# Fitting a nanobody to a BFD-like [2Fe-2S] binding protein

A surface that mixes charges with small nonpolar patches poses a double problem: a binder must cover the hydrocarbon while replacing the water it strips from charged groups. This site on the BFD-like [2Fe-2S] binding protein of *Heliophilum fasciatum* is such a surface, mostly helical, with lysine, arginine and glutamate among alanine, valine and methionine.

Target sequence: MAGNRTICATHDVDYLSIRKAMCAGARTTEELIKMAGVCAACDGCKTELDGILASVCGCKKVSLQAVVDAVNNGANTVEKVSEITGAGTGDGCGKCKVLIRNIIELGR

Starting nanobody: QVQLQESGGGLVQAGGSLRLSCAASGNISSIIGYGWYRQAPGKEREFVAGISRRVSDSADSVKGRFTISRDNAKNTVYLQMNSLKPEDTAVYYCAAYDKKRLSDYWGQGTQVTVSS

This is the structural model for those sequences.
Amino acid sequence: MAGNRTICATHDVDYLSIRKAMCAGARTTEELIKMAGVCAACDGCKTELDGILASVCGCKKVSLQAVVDAVNNGANTVEKVSEITGAGTGDGCGKCKVLIRNIIELGR
Amino acid sequence: QVQLQESGGGLVQAGGSLRLSCAASGNISSIIGYGWYRQAPGKEREFVAGISRRVSDSADSVKGRFTISRDNAKNTVYLQMNSLKPEDTAVYYCAAYDKKRLSDYWGQGTQVTVSS
């Protein structure tokens, strides 16, 4: 997983803050505005937000949709999601597991 | 503004069991999950088990032997540790994941020693 970096320069919101909002249920740019405080209008936001929202695991390149599909097809544990998608398999990244659990709980 | 206090550690023979507790106090309204980590001498801290609202998971090395659970009425997280091995010897830390903070909250740790 890449290190932390600023995404929204206008409001000084960094990558990890956006990931934490996703772990709390944020799935859209509107939800990131409300939950993480991004402006959605600066170059960083326009360039990065859609990609961040679409990803669960950057190092394994696992999309959020792949995890959501696995969950909606019956994967109800982190182990099952990981077996199907590869997400969360590098045990050093606790934030990926938190997001996977949130997706299981919400179905989205 | 969240305090975490671990308890339940101690010395136990291989094959035995312990139950660790982590009591959370303070303003916990933004906590969305808890975890147990451990650190053996000379090693990096490693993930043991985590629990969000209701879904949990554990590291492969403890799967089938350790179970995380929570009691929301008591704001307490537990780690039930069965079939303990000398390799489980470590300081065990409770962590709380706060959706508003970059850094997680951590307890002071509780020592678990498994003798052969």

All structures and binding effects described here are predicted by computation, not measured in a laboratory. Residues are numbered sequentially along each chain, without an antibody numbering scheme. Each trial is compared with the parent sequence, meaning the best design up to that point.

## Trial 1: p.Asp57Glu and p.Asp104Glu

Both edits lengthen an acidic binder side chain. Asp57 in CDR2 rests on target Val78 and forms a salt bridge with target Lys97, while Asp104 in CDR3 pairs with target Lys20 and Lys95.

Computed binding goes down sharply, and no reliable pose emerges. Since charge is conserved, the reach of at least one carboxylate probably matters. Neither edit is kept.

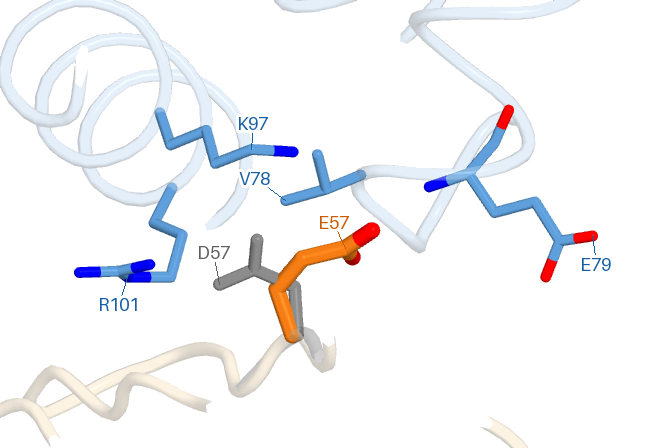
The p.Asp57Glu edit is overlaid on the parent pose, with the old side chain gray, the new one orange, and target Val78, Glu79, Lys97 and Arg101 blue. Only one of the repeated predictions is pictured each time, with dashes for its possible hydrogen bonds; the text goes by what most predictions agree on, which may be fewer bonds.

## Trial 2: p.Ile51Trp and p.Arg53Ala

In the binder's CDR2, Ile51 grazes target Arg101, and the backbone of Arg53 hydrogen-bonds to target Glu105.

The pair is computed to be strongly unfavorable and is dropped. The binder cannot be placed with confidence; either added bulk or the missing arginine might unsettle the loop.

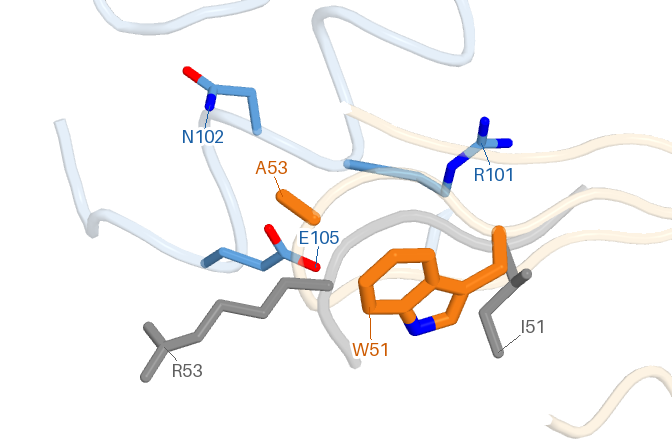
The p.Ile51Trp and p.Arg53Ala edits are overlaid on the parent pose near target Arg101, Asn102 and Glu105.

## Trial 3: p.Arg54Tyr and p.Tyr97Trp

Binder Arg54 in CDR2 lies against target Glu105, with hydrogen bonds involving each residue's backbone. Binder Tyr97 in CDR3 contacts target Val98.

This variant underperforms by a wide margin in silico and is discarded. Without a dependable structure, the loss cannot be traced to either new ring.

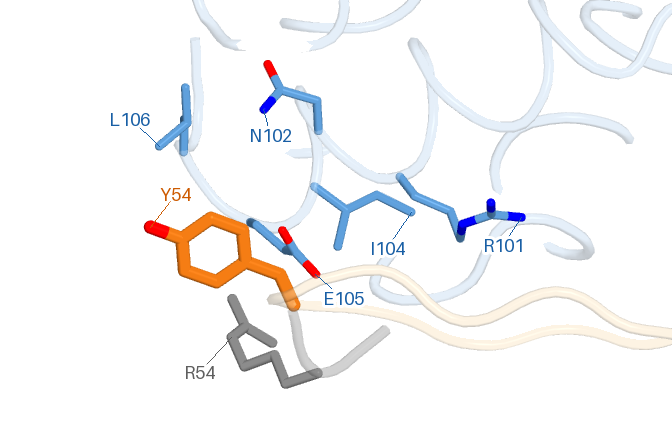
The p.Arg54Tyr edit is superimposed on the parent pose beside target Arg101, Ile104 and Glu105.

## Trial 4: p.Gly50Glu

Binder Gly50 in CDR2 makes only marginal contact with target Arg101.

The edit is expected to reduce affinity greatly, so glycine stays. No credible pose results. Although glutamate can pair with arginine, this position may lack room for it.

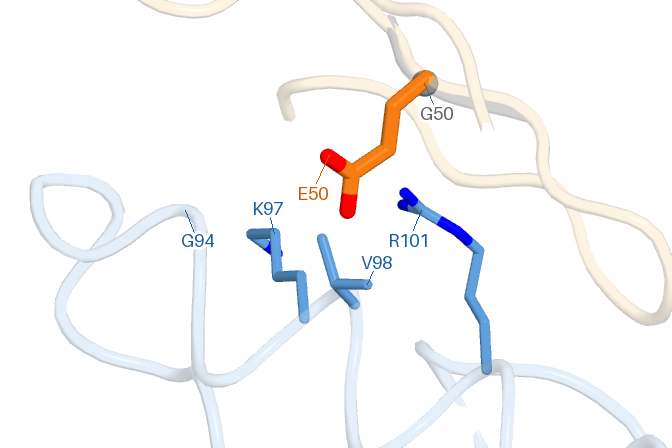
The p.Gly50Glu edit is set on the parent pose with target Gly94, Lys97, Val98 and Arg101.

## Trial 5: p.Asp57Glu and p.Asp104Ser

Binder Asp57, which meets target Val78 and Lys97, is lengthened. Binder Asp104, the partner of target Lys20 and Lys95, becomes small and neutral.

Computed binding drops steeply, the pose is uncertain, and the parent sequence stands. Lost charge pairing is a plausible cause, but Glu57, shared with trial 1, could explain both results.

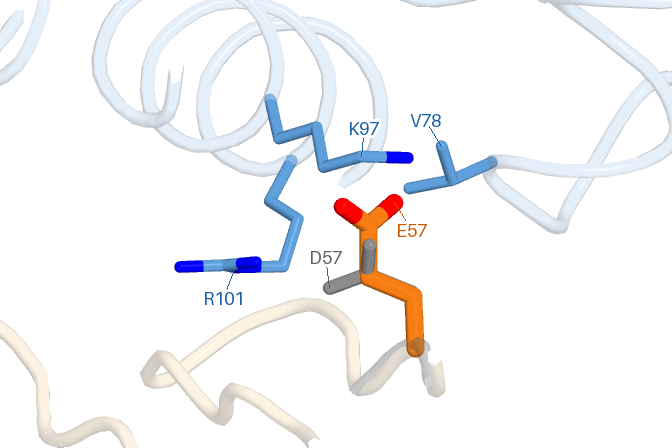
The p.Asp57Glu edit is overlaid on the parent pose near target Val78, Lys97 and Arg101.

## Trial 6: p.Lys99Gly and p.Ser103Ala

Both edits trim the binder's CDR3, where Lys99 leans on target Ala24 and Ser103 brushes target Lys20.

The variant outperforms in silico and becomes the parent sequence. Gly99 and Ala103 only skim those same partners, but binder Leu102 gains packing against target Lys20, Ala21 and Ala36. Binder Ile32 loses target Cys23, and the backbones of binder Asp98 and Arg101 release target Lys20. Loop rearrangement may help, as may removing a positive charge near that lysine, though neither edit can be credited alone.

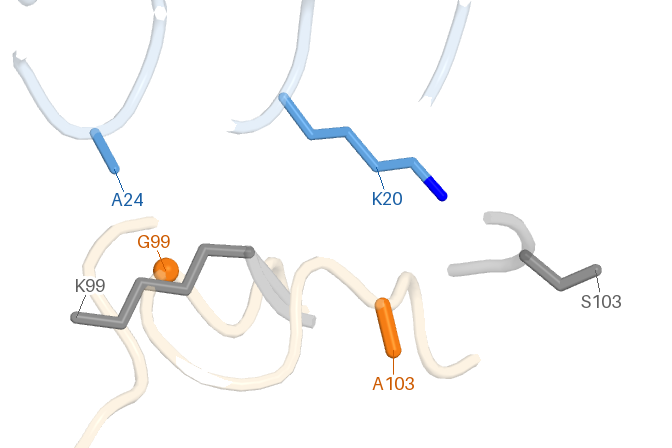
The p.Lys99Gly and p.Ser103Ala edits appear with target Lys20 and Ala24.

## Trial 7: p.Ile32Leu and p.Val55Gly

Binder Ile32 in CDR1 touches target Ala24. Binder Val55 in CDR2 nestles among target Arg101, Ile104 and Glu105, hydrogen-bonding to the last through its backbone.

Together the edits are computed to be highly unfavorable, and both are rejected. No trustworthy pose is found. Glycine would remove the valine's nonpolar packing, although the leucine may also contribute.

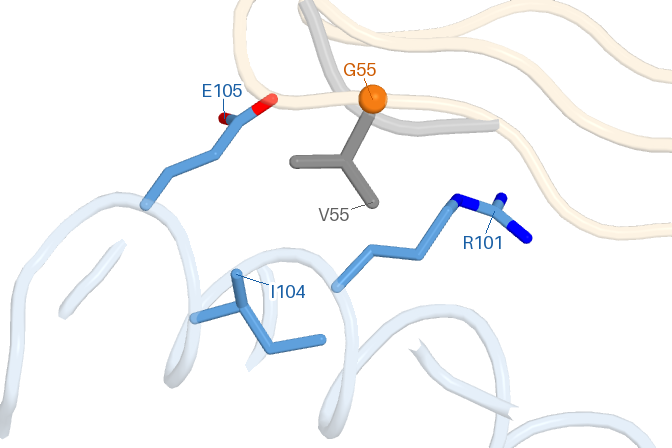
The p.Val55Gly edit is superimposed on the parent pose among target Arg101, Ile104 and Glu105.

## Trial 8: p.Asp104Trp

A large aromatic group replaces the binder's CDR3 carboxylate that pairs with target Lys20 and Lys95.

Computed binding falls far below that of the parent sequence, so aspartate remains. The complex has no well-defined pose. This edit isolates position 104, but does not separate lost charge from added bulk.

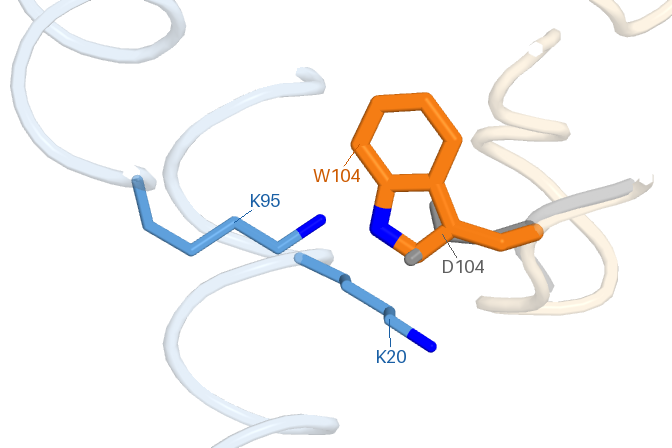
The p.Asp104Trp edit is set on the parent pose beside target Lys20 and Lys95.

## Trial 9: p.Arg54Asn and p.Asp104Met

Both edits neutralize a binder residue: Arg54, which contacts and hydrogen-bonds to target Glu105, and Asp104, which bridges target Lys20 and Lys95.

The combination is expected to reduce affinity severely and is set aside, with no reliable pose. Every variant lacking Asp104 so far fares poorly, consistent with a need for its short acidic side chain, though Asn54 may share responsibility.

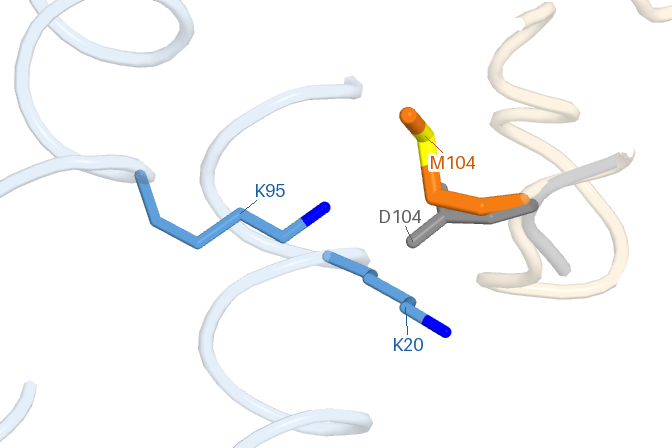
The p.Asp104Met edit is overlaid on the parent pose near target Lys20 and Lys95.

## Trial 10: p.Val55Arg

A long cation replaces binder Val55, which sits against target Arg101, Ile104 and Glu105.

The variant underperforms heavily in silico, and valine is retained. Its placement is unresolved, but crowding or repulsion from target Arg101 could outweigh any attraction to the glutamate. Alongside trial 7, this suggests a preference for a compact nonpolar group.

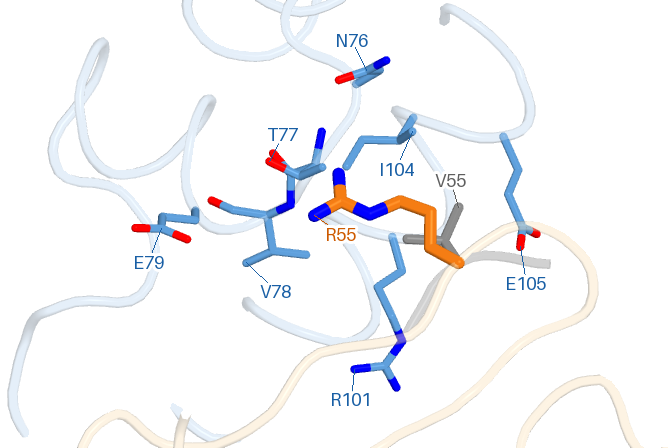
The p.Val55Arg edit is superimposed on the parent pose near target Val78, Glu79, Arg101, Ile104 and Glu105.

## Trial 11: p.Tyr97Gln

In the current parent sequence, binder Tyr97 in CDR3 lies along target Lys20 and hydrogen-bonds to its backbone.

Computed binding goes up, and the edit is carried forward. Gln97 makes only glancing contact with target Lys20, Cys23 and Val98, so the contacts do not explain the gain. Removing the ring may relieve crowding.

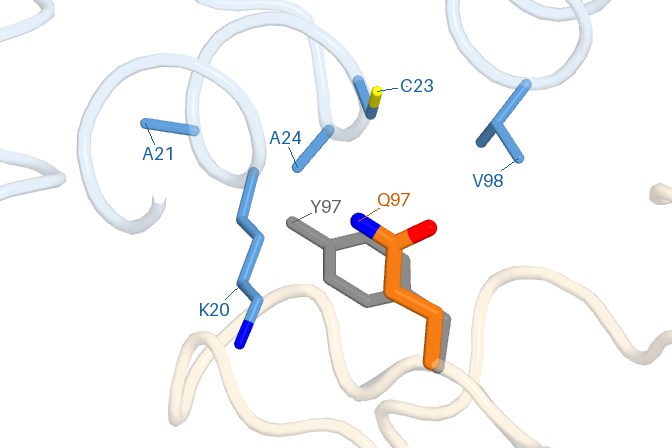
The p.Tyr97Gln edit appears with target Lys20, Cys23, Ala24 and Val98.

## Trial 12: p.Gly99Tyr and p.Leu102Ile

In the binder's CDR3, Gly99 scarcely reaches target Ala24. Leu102 contacts target Lys20, Ala21 and Ala36, and its backbone hydrogen-bonds to that lysine.

The pair is expected to enhance affinity, and both edits enter the parent sequence. Tyr99 covers target Lys20, Ala24 and Met35, while Ile102 shifts onto target Leu16 and Ser17 and keeps the backbone bond. The backbones of binder Asp98 and Arg101 regain target Lys20. In exchange, binder Phe47 loses target Lys97, and binder Asp104 loses target Lys95. Aromatic cover and fuller hydrogen bonding of the lysine plausibly outweigh these losses, with credit belonging to the pair.

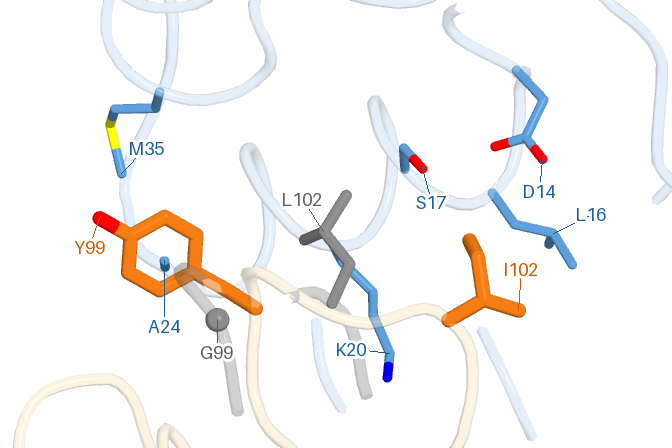
The p.Gly99Tyr and p.Leu102Ile edits are shown with the old binder overlaid on the new pose, near target Leu16, Ser17, Lys20, Ala24 and Met35.

## Trial 13: p.Ser52Gly

Binder Ser52 in CDR2 both touches and hydrogen-bonds to target Arg101.

The edit is computed to be unfavorable and is not adopted. Gly52 has just faint contact with target Arg101 and Glu105. The likely cost is the hydroxyl, a compact partner for the arginine.

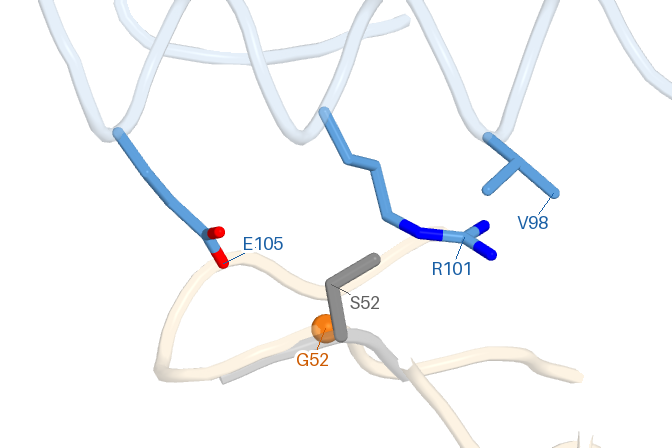
The p.Ser52Gly edit appears with target Val98, Arg101 and Glu105.

## Trial 14: p.Gln97Tyr and p.Asp98Tyr

In the binder's CDR3, Gln97 now lightly touches target Val98 and Arg101, and the Asp98 backbone hydrogen-bonds to target Lys20.

Computed binding goes down a long way, leaving the parent sequence unchanged. Yet Tyr97 presses against target Lys20, Cys23 and Val98, and Tyr98 keeps the backbone bond, so contacts alone give no explanation. Reversing trial 11 may hurt, as may removing a negative charge near the lysine.

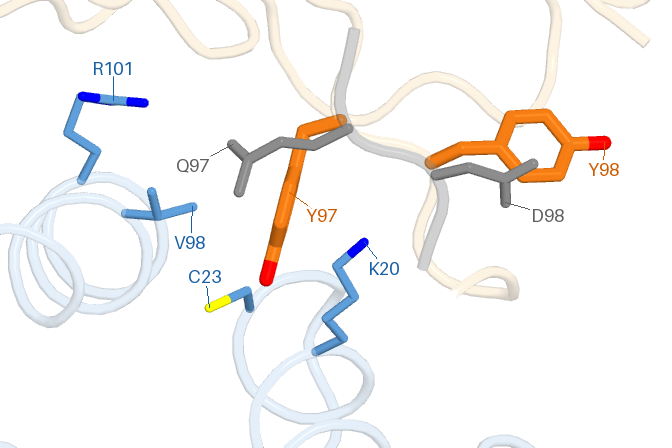
The p.Gln97Tyr and p.Asp98Tyr edits appear with target Lys20, Cys23, Val98 and Arg101.

## Trial 15: p.Ile32Asn and p.Val55Asn

Amides replace binder Ile32, now resting on target Cys23 and Ala24, and binder Val55, which contacts target Arg101, Ile104 and Glu105.

A large reduction in affinity is expected, and neither edit survives. No convincing pose emerges. Burying polar groups where hydrocarbon sits would probably carry a desolvation cost.

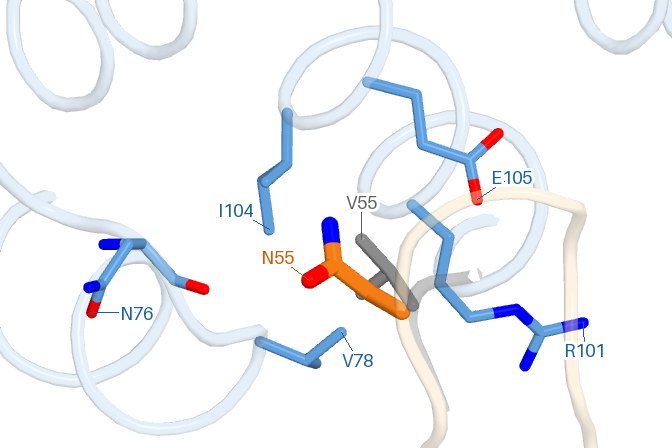
The p.Val55Asn edit is set on the parent pose near target Val78, Arg101, Ile104 and Glu105.

## Trial 16: p.Asp57Ile and p.Tyr99Asn

Binder Asp57 touches target Val78 and now forms its salt bridge with target Arg101. Binder Tyr99 spans target Lys20, Ala24 and Met35.

In silico, the variant greatly underperforms and is dropped. Its pose is uncertain, but losing the ion pair, the ring's packing, or both could account for the result.

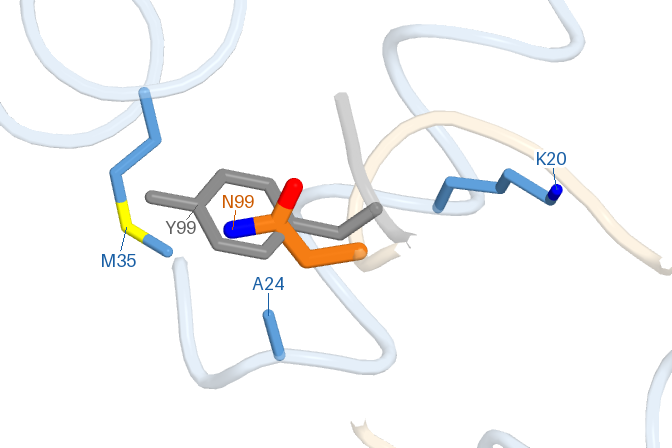
The p.Tyr99Asn edit is overlaid on the parent pose beside target Lys20, Ala24 and Met35.

## Trial 17: p.Ile51Gln and p.Arg101Trp

Binder Ile51 in CDR2 grazes target Arg101. The binder's own Arg101, in CDR3, hydrogen-bonds through its backbone to target Lys20.

The edits are computed to be very unfavorable and are discarded, with no dependable pose. Neither original side chain makes substantial target contact, so the cause is unclear and may lie in loop shape.

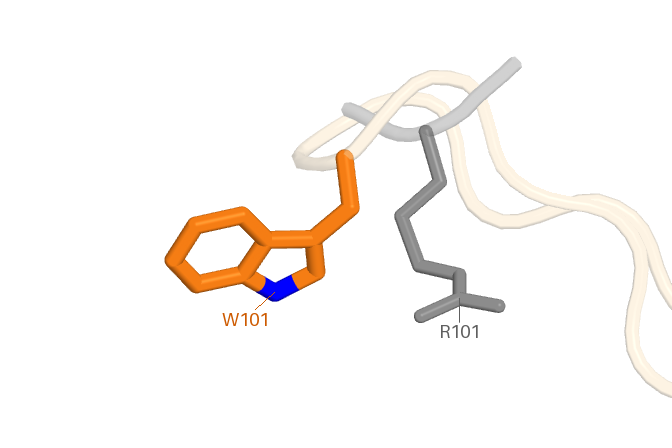
The p.Arg101Trp edit is superimposed on the parent pose, with no target residue near enough to draw.

## The resulting design

The best design overall comes from trial 12 and carries p.Tyr97Gln, p.Lys99Tyr, p.Leu102Ile and p.Ser103Ala, all in CDR3. It far outperforms the starting nanobody in silico, although its interface is predicted with only moderate confidence.

Final nanobody: QVQLQESGGGLVQAGGSLRLSCAASGNISSIIGYGWYRQAPGKEREFVAGISRRVSDSADSVKGRFTISRDNAKNTVYLQMNSLKPEDTAVYYCAAQDYKRIADYWGQGTQVTVSS

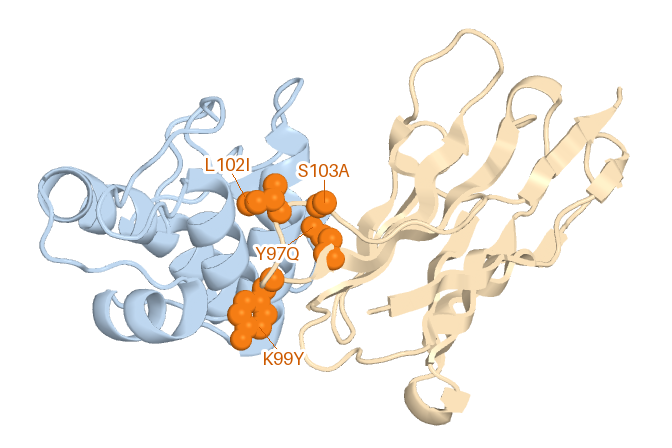
The whole final complex shows the target in pale blue and the binder in pale orange, with side chains that differ from the start as orange spheres.

## What the target asks of a binder

Around target Arg101 and Glu105, the predictions favor the original CDR2: a small hydroxyl at binder position 52, a compact hydrophobe at 55, and backbone hydrogen bonds from 53 to 55. A short acid probably suits binder position 57, though it is never edited alone. The final model also pairs binder framework Lys63 with target Glu79.

Around target Lys20, they favor backbone hydrogen bonds from binder positions 98, 101 and 102, with aspartate at 104. Binder Ile32, Tyr99 and Ile102 supply the surrounding nonpolar cover, the last two supported as a pair, and glutamine is preferred to tyrosine at 97.

The predictions argue against glutamate at binder position 50, glycine at 52, arginine at 55 and tryptophan at 104. More tentatively, they discourage lengthening the salt-bridging aspartates or replacing hydrophobic contacts with small polar groups.